Q: What are the two sequences?

A: The target is a DUF1987 domain-containing protein from Ekhidna sp., possibly just one domain: MKKEPQFAFYCIEATEVTPRVYFNLTRGVFEIKGRSYPSNSLSFYKRILDHLTLLQDSGIKLDLSVRIILEYFNTSSSKCLHNLVRKLNEFIEKGHRVQINWYYPYEDEDMKELVEDMNGLFGNKMKVIRAMTH

The starting design is a 67-residue minibinder: GLSAADRRAVRRAREIMEQLAAKGKIPLAFQSFRETIREIPEFERHPREMAGIVTRDQREVMRAAAQ

The two are predicted to dock like this:
């Protein structure tokens, strides 16, 4: 029996080294939350990036609220996250309604700077927000 | 009864199904609709009643796409 590809909804449960990913097209929510330091970041993020390509190829108009809430991420995840943010900005540039809110940990100035640098690279279209609770 | 948020999600699901069907992507249109409806809690609590609604909506979209 062939597996159906996920399109409108998926959820990847968090592990100790990978974040939870929740996507719901009709509710307009895309959330990545937790910690990201897998040994194979490309493998973990490929599913997420391939899904965005599927959405792009589908031709539907997105209305999406994106929330990125990462306590920390390793260098290999950072590269994948750059590609993710780039792809999301491409949707914005093409007229989709995509709002990107990146929450960095309270008092983590190193994370704030990394995320602000990423934001500047892709046109400052994200809101970079300090998380207020532990 | 469906919450306001769930009603909006169902309306959006039908809209997406219509967009995909209009582009000739019928299997994906139905997959998208099924995935969305299965996520709605009211569907899990009242599956027979909701299944009737789902089937009717899919038929209406197919009829419109055939026009």
């Amino acid at each position: 029996m062939k597996k159906e590809p996920q399109f409108a909804f998926y959820c990847i449960e968090a592990t100790e080294v990978t974040p939870r990913v929740y996507f719901n097209l009709t509710r307009g929510v895309f959330e990545i939350k937790g910690r990201s330091y897998p040994s194979n970041s490309l493998s973990f993020y490929k599913r997420i990036l391939d899904h965005l390509t599927l959405l792009q190829d589908s031709g539907i108009k997105l209305d999406l609220s994106v929330r990125i809430i990462l306590e920390y991420f390793n260098t290999s995840s950072s590269k994948c996250l750059h590609n993710l943010v780039r792809k999301l900005n491409e949707f914005i540039e093409k007229g989709h309604r995509v709002q990107i809110n990146w929450y960095y940990p309270y008092e983590d100035e190193d994370m704030k700077e990394l995320v602000e640098d990423m934001n500047g690279l892709f046109g400052n279209k994200m809101k970079v927000i300090r998380a207020m609770t532990h | 009864g469906l919450s306001a948020a769930d009603r909006r999600a169902v309306r959006r699901a039908r809209e997406i199904m219509e967009q995909l069907a209009a582009k000739g992507k019928i299997p994906l249109a139905f997959q998208s609709f099924r995935e969305t409806i299965r996520e709605i809690p009211e569907f899990e609590r009242h599956p027979r009643e909701m299944a009737g609604i789902v089937t009717r909506d899919q038929r209406e979209v197919m009829r419109a796409a055939a026009q």

Q: Where do they meet?

A: The binder's first two helices lie mostly against target loops, at P5 to F9, L25 to R27 and S58 to K61. Every structure and binding effect here is a computed judgement of the interface, not a measurement. Each mutant is compared with the parent sequence, the best design so far.

Q: Binder K23, in helix 1, touches target G59. Does the K23L mutant bind more tightly or more loosely?

A: Neither; predicted binding is about the same, so the parent sequence stays. Leucine still touches G59, and binder K25 gains hydrogen bonds to the backbone of target D57 and S58. The positive charge seems dispensable.

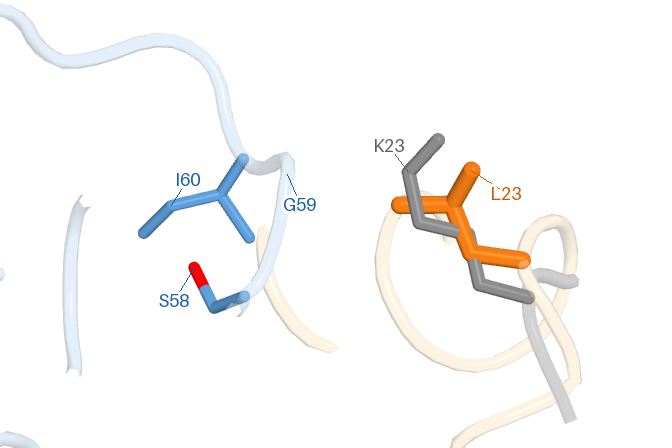
K23L near target S58, G59 and I60, with the old side chain gray, the new one orange and target residues blue. Only one of the repeated predictions is pictured each time, with dashes for its possible hydrogen bonds; the discussion ignores those that don't recur across predictions.

Q: Binder E35, in helix 2, hydrogen-bonds to the backbone of target F7 and A8. Does E35K leave affinity intact?

A: No, predicted affinity drops sharply, and no reliable pose emerges. A carboxylate can accept hydrogen bonds from backbone NH groups, which lysine's side chain cannot, so an anchor is probably lost.

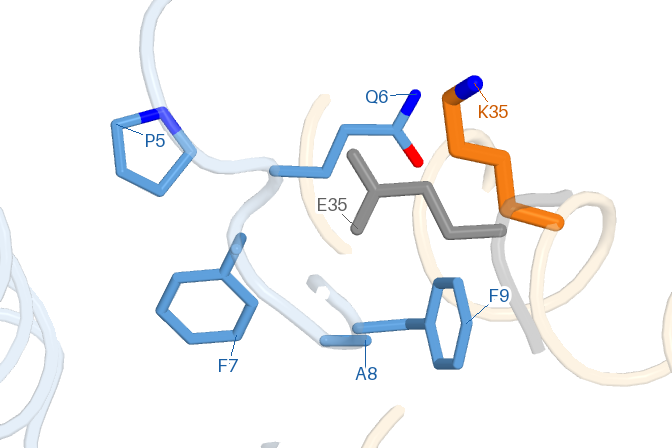
E35K beside target P5 to F9.

Q: Binder S32 rests on target F7, and binder E39 on target F9. What would you expect from S32N with E39N?

A: Expect weaker binding. N32 keeps F7, but N39 only grazes F9, and binder E35 loses its bond to target A8. Short polar amides may suit these aromatic surfaces poorly, though neither replacement is isolated.

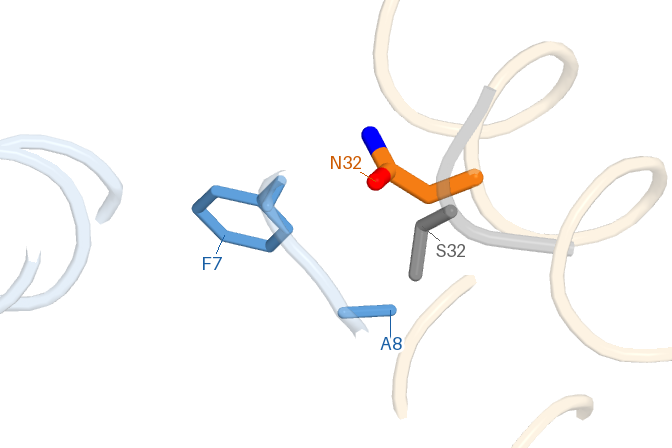
S32N beside target F7 and A8.

Q: Does S32A with E35I, at those same contacts with target F7 and A8, reduce affinity?

A: Yes, predicted affinity decreases, and the binder's placement becomes uncertain. Isoleucine's side chain cannot hydrogen-bond, a plausible cause, but alanine may contribute.

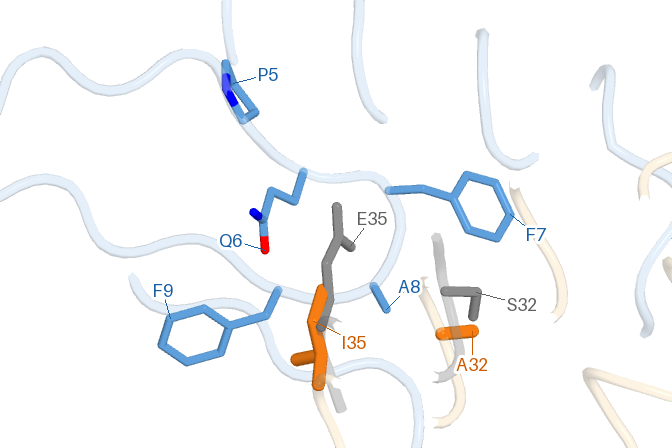
E35I and S32A beside target P5 to F9.

Q: Binder L20 lies against target F7 and I60. How does L20F affect the favourability of binding?

A: It goes down steeply in the prediction, with no dependable pose. Phenylalanine is also hydrophobic, so its bulk or shape is the likely problem.

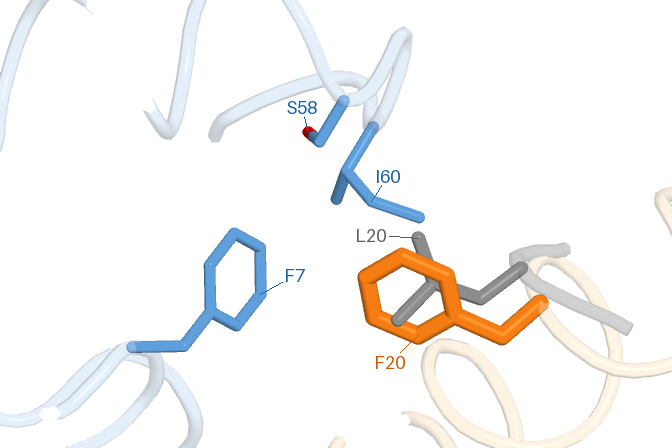
L20F near target F7, S58 and I60.

Q: Binder E39 touches target F9. How does E39K alone change binding?

A: It leaves predicted binding about as is, and is not kept. Lysine still meets F9, suggesting that a long, flexible chain serves with either charge. Binder I16 and T36 pick up target T26 and A8 respectively, while binder L20 loses target F7.

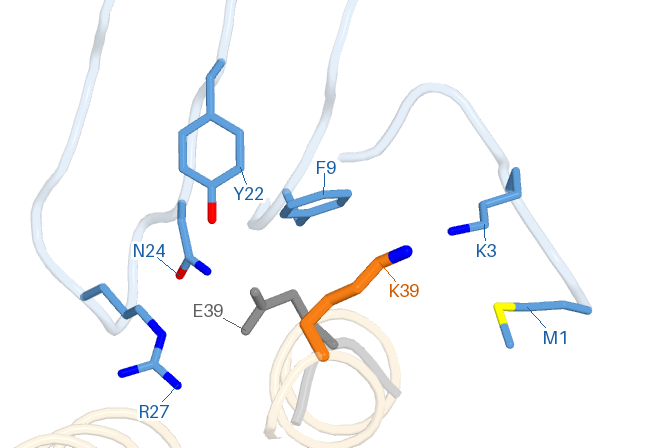
E39K near target F9, Y22, N24 and R27.

Q: Binder E35 holds the backbone of target F7 and A8, and E39 meets target F9. Is binding tighter or looser with E35D and E39K together?

A: Looser, by prediction, and the pose is unresolved. Since E39K alone changes little, E35D is the likelier cause. Aspartate keeps the charge but may be too short to reach the backbone.

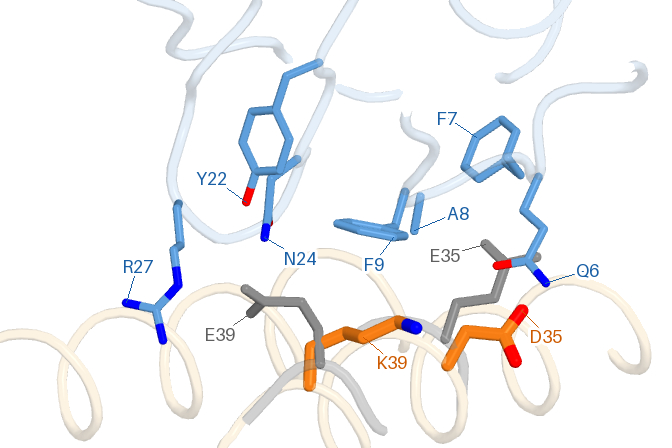
E35D and E39K near target F7, A8 and F9.

Q: Binder I16 nestles against target L25 and I60. Does affinity survive I16A?

A: No, computed affinity falls heavily, and the binder finds no clear position. Alanine probably leaves a gap in this hydrophobic patch.

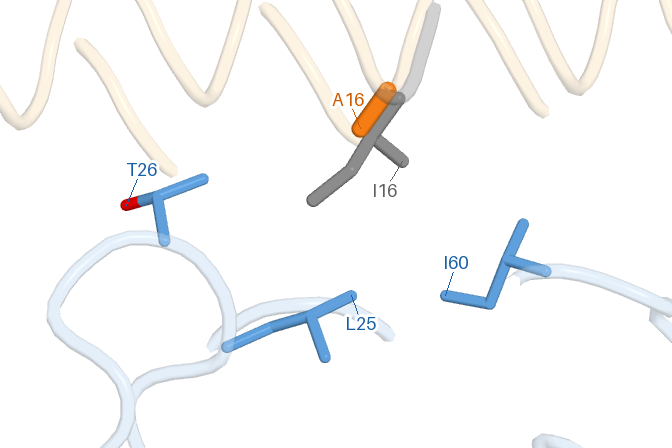
I16A, laid onto the earlier design's pose, near target L25, T26 and I60.

Q: Binder Q19 touches target I60 and hydrogen-bonds to the backbone of target K61, while binder L28 touches target F7. What should Q19N with L28M do?

A: Expect much weaker binding, without a trustworthy pose. Asparagine may fall short of K61, and flexible methionine may fit F7 less well; their effects cannot be separated.

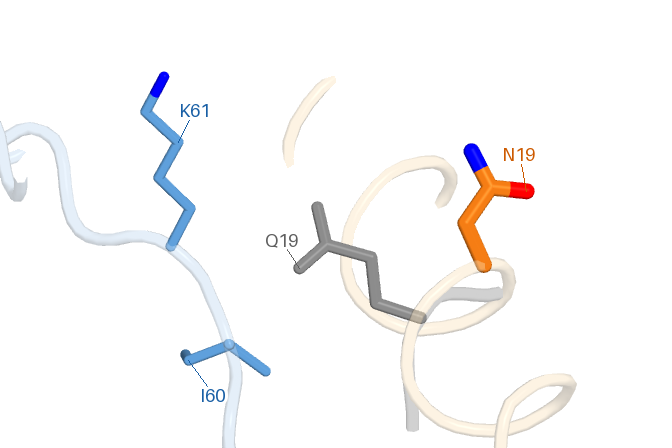
Q19N, laid onto the earlier design's pose, near target I60 and K61.

Q: Back at binder K23, beside target G59, does K23E reduce affinity?

A: Yes, modelled affinity decreases, and the arrangement is uncertain. Neutral leucine is tolerated here, so negative charge may be the trouble, perhaps through repulsion from target D57.

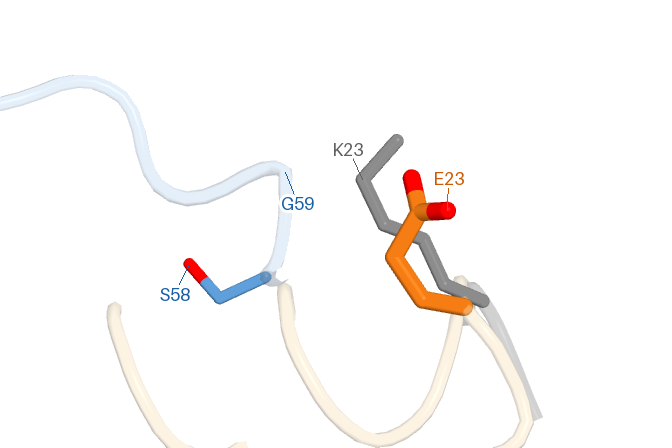
K23E beside target S58 and G59.

Q: Binder Q19 meets target I60 and the K61 backbone. How does Q19D affect the favourability of binding?

A: It is predicted to go down, with no settled pose. Like asparagine, aspartate is shorter than glutamine, so reach may matter. It also brings charge beside hydrophobic I60.

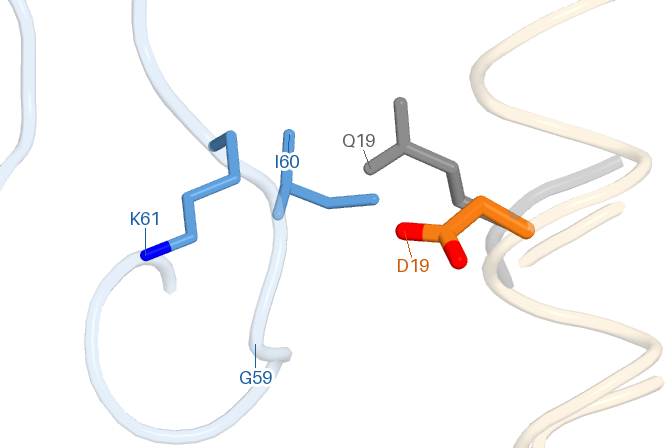
Q19D near target G59, I60 and K61.

Q: Binder R12 lies along target T26 and hydrogen-bonds to the backbone of target K61. What does R12I do?

A: It severely erodes predicted binding, leaving the pose undefined. Isoleucine lacks arginine's length and hydrogen-bond donors, so it presumably cannot hold that backbone.

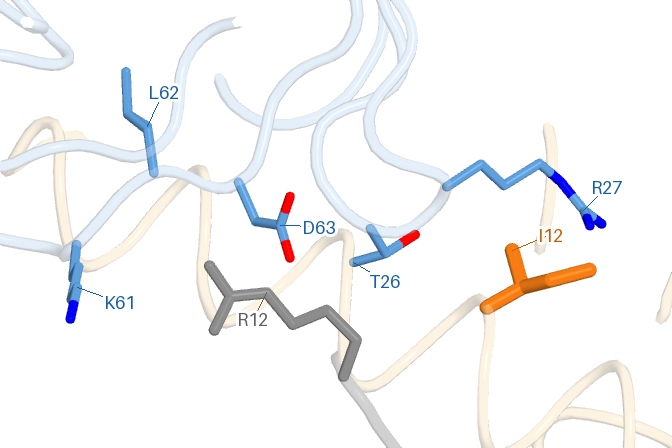
R12I, laid onto the earlier design's pose, near target T26, R27 and K61 to D63.

Q: Binder L28, in helix 2, touches target F7. Is the L28Y mutant tighter or looser?

A: Far looser in the prediction, with no convincing placement. Tyrosine's ring may crowd F7, or its hydroxyl may be buried without a partner.

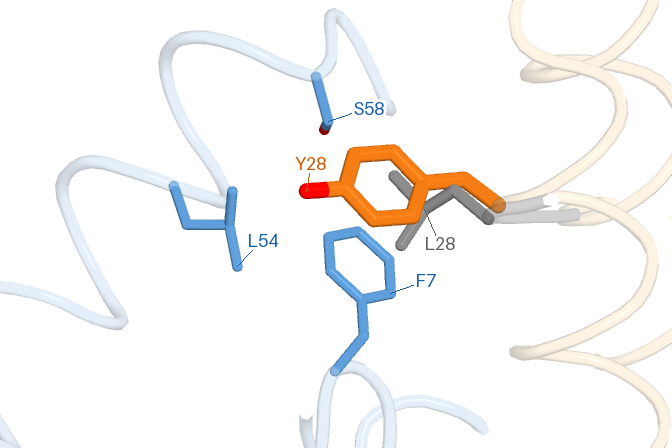
L28Y near target F7, L54 and S58.

Q: Binder R59, in helix 4, has no lasting contact with the target. Does R59N leave affinity unchanged?

A: No, predicted affinity increases, and this mutant becomes the parent sequence. N59 makes no lasting contact either, though binder I16 gains target T26. The contacts offer no clear explanation, so the effect may be indirect.

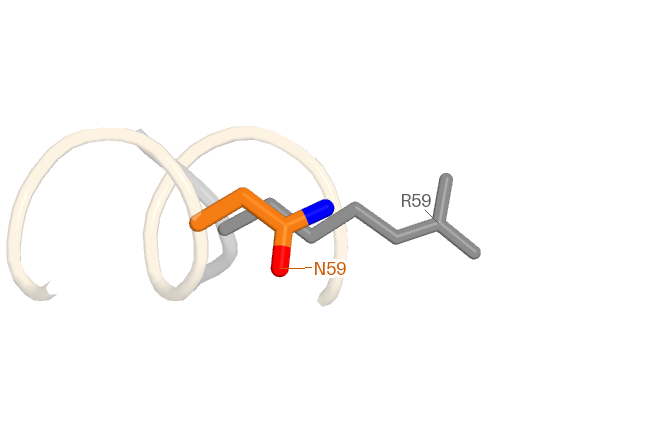
R59N, with no target residue close enough to draw.

Q: In helix 2, binder A29 has no regular target contact and S32 touches target F7. What would you expect from A29L with S32F?

A: Expect stronger binding; both are carried forward. F32 spans target F7, A8, L25 and T26, while L29 stays off the interface. Binder L28 gains target S58, binder E35 now also presses against F7 and A8, and binder T36 loses T26. The ring plausibly fills space that smaller residues leave open, but A29L may share the credit.

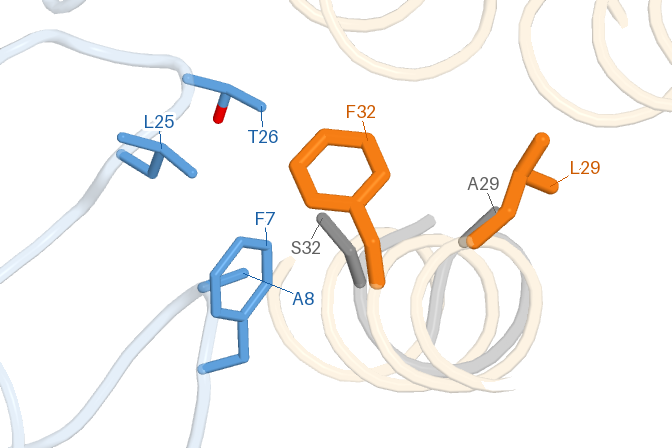
S32F and A29L, with target F7, A8, L25 and T26.

Q: Binder E39 still touches target F9. Does E39Y reduce affinity?

A: Yes, computed affinity decreases, so the parent sequence stays. Tyrosine reaches target P5 as well as F9, and binder E42 forms a salt bridge with target R27. Binder E35 gains contact with P5 and trades its contact against target Q6 for a backbone hydrogen bond. These contacts do not explain the decline.

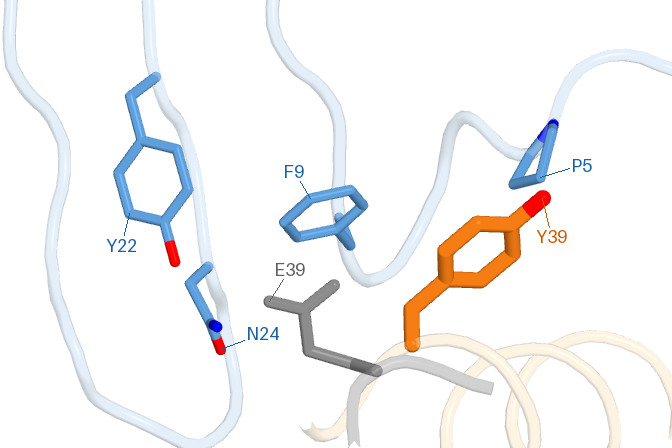
E39Y near target P5, F9, Y22 and N24.

Q: Binder Q58, in helix 4, makes no consistent target contact. How does Q58F affect the favourability of binding?

A: It goes up in the prediction, and the replacement is kept. F58 also stays off the interface, but binder I40 and P41 take over target F9 from E39, and binder A9 shifts from target R27 to T26. Phenylalanine may alter the binder's internal packing.

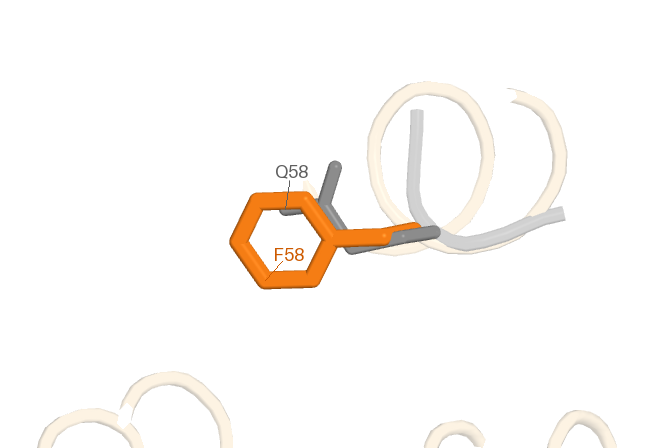
Q58F, with no target residue near enough to show.

Q: Which design comes out best?

A: The one carrying A29L, S32F, Q58F and R59N, predicted to bind far better than the start, with a confidently modelled interface: GLSAADRRAVRRAREIMEQLAAKGKIPLLFQFFRETIREIPEFERHPREMAGIVTRDFNEVMRAAAQ

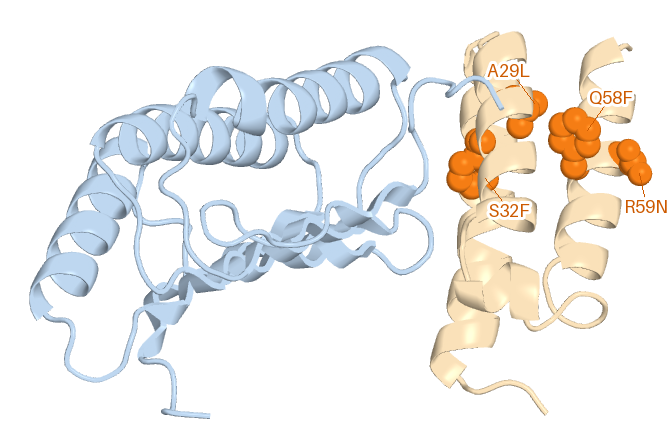
The final complex, target pale blue and binder pale orange, with side chains that differ from the start as orange spheres.

Q: What does this target want from a binder?

A: The predictions favor a closely fitted hydrophobic centre: binder I16 and L20 against target I60, binder L28 against target F7, and binder F32, introduced alongside L29, between the target's F7 and L25 loops. Around it they favor long polar side chains that reach target backbone: binder R12 and Q19 to K61, and binder E35 to F7 and A8. Away from the interface, they favor F58 and N59 in the binder.

They disfavor alanine at binder position 16, aromatic rings at 20 and 28, tyrosine at 39, negative charge at 23, and shortening or removing the hydrogen-bonding side chains at 12, 19 and 35.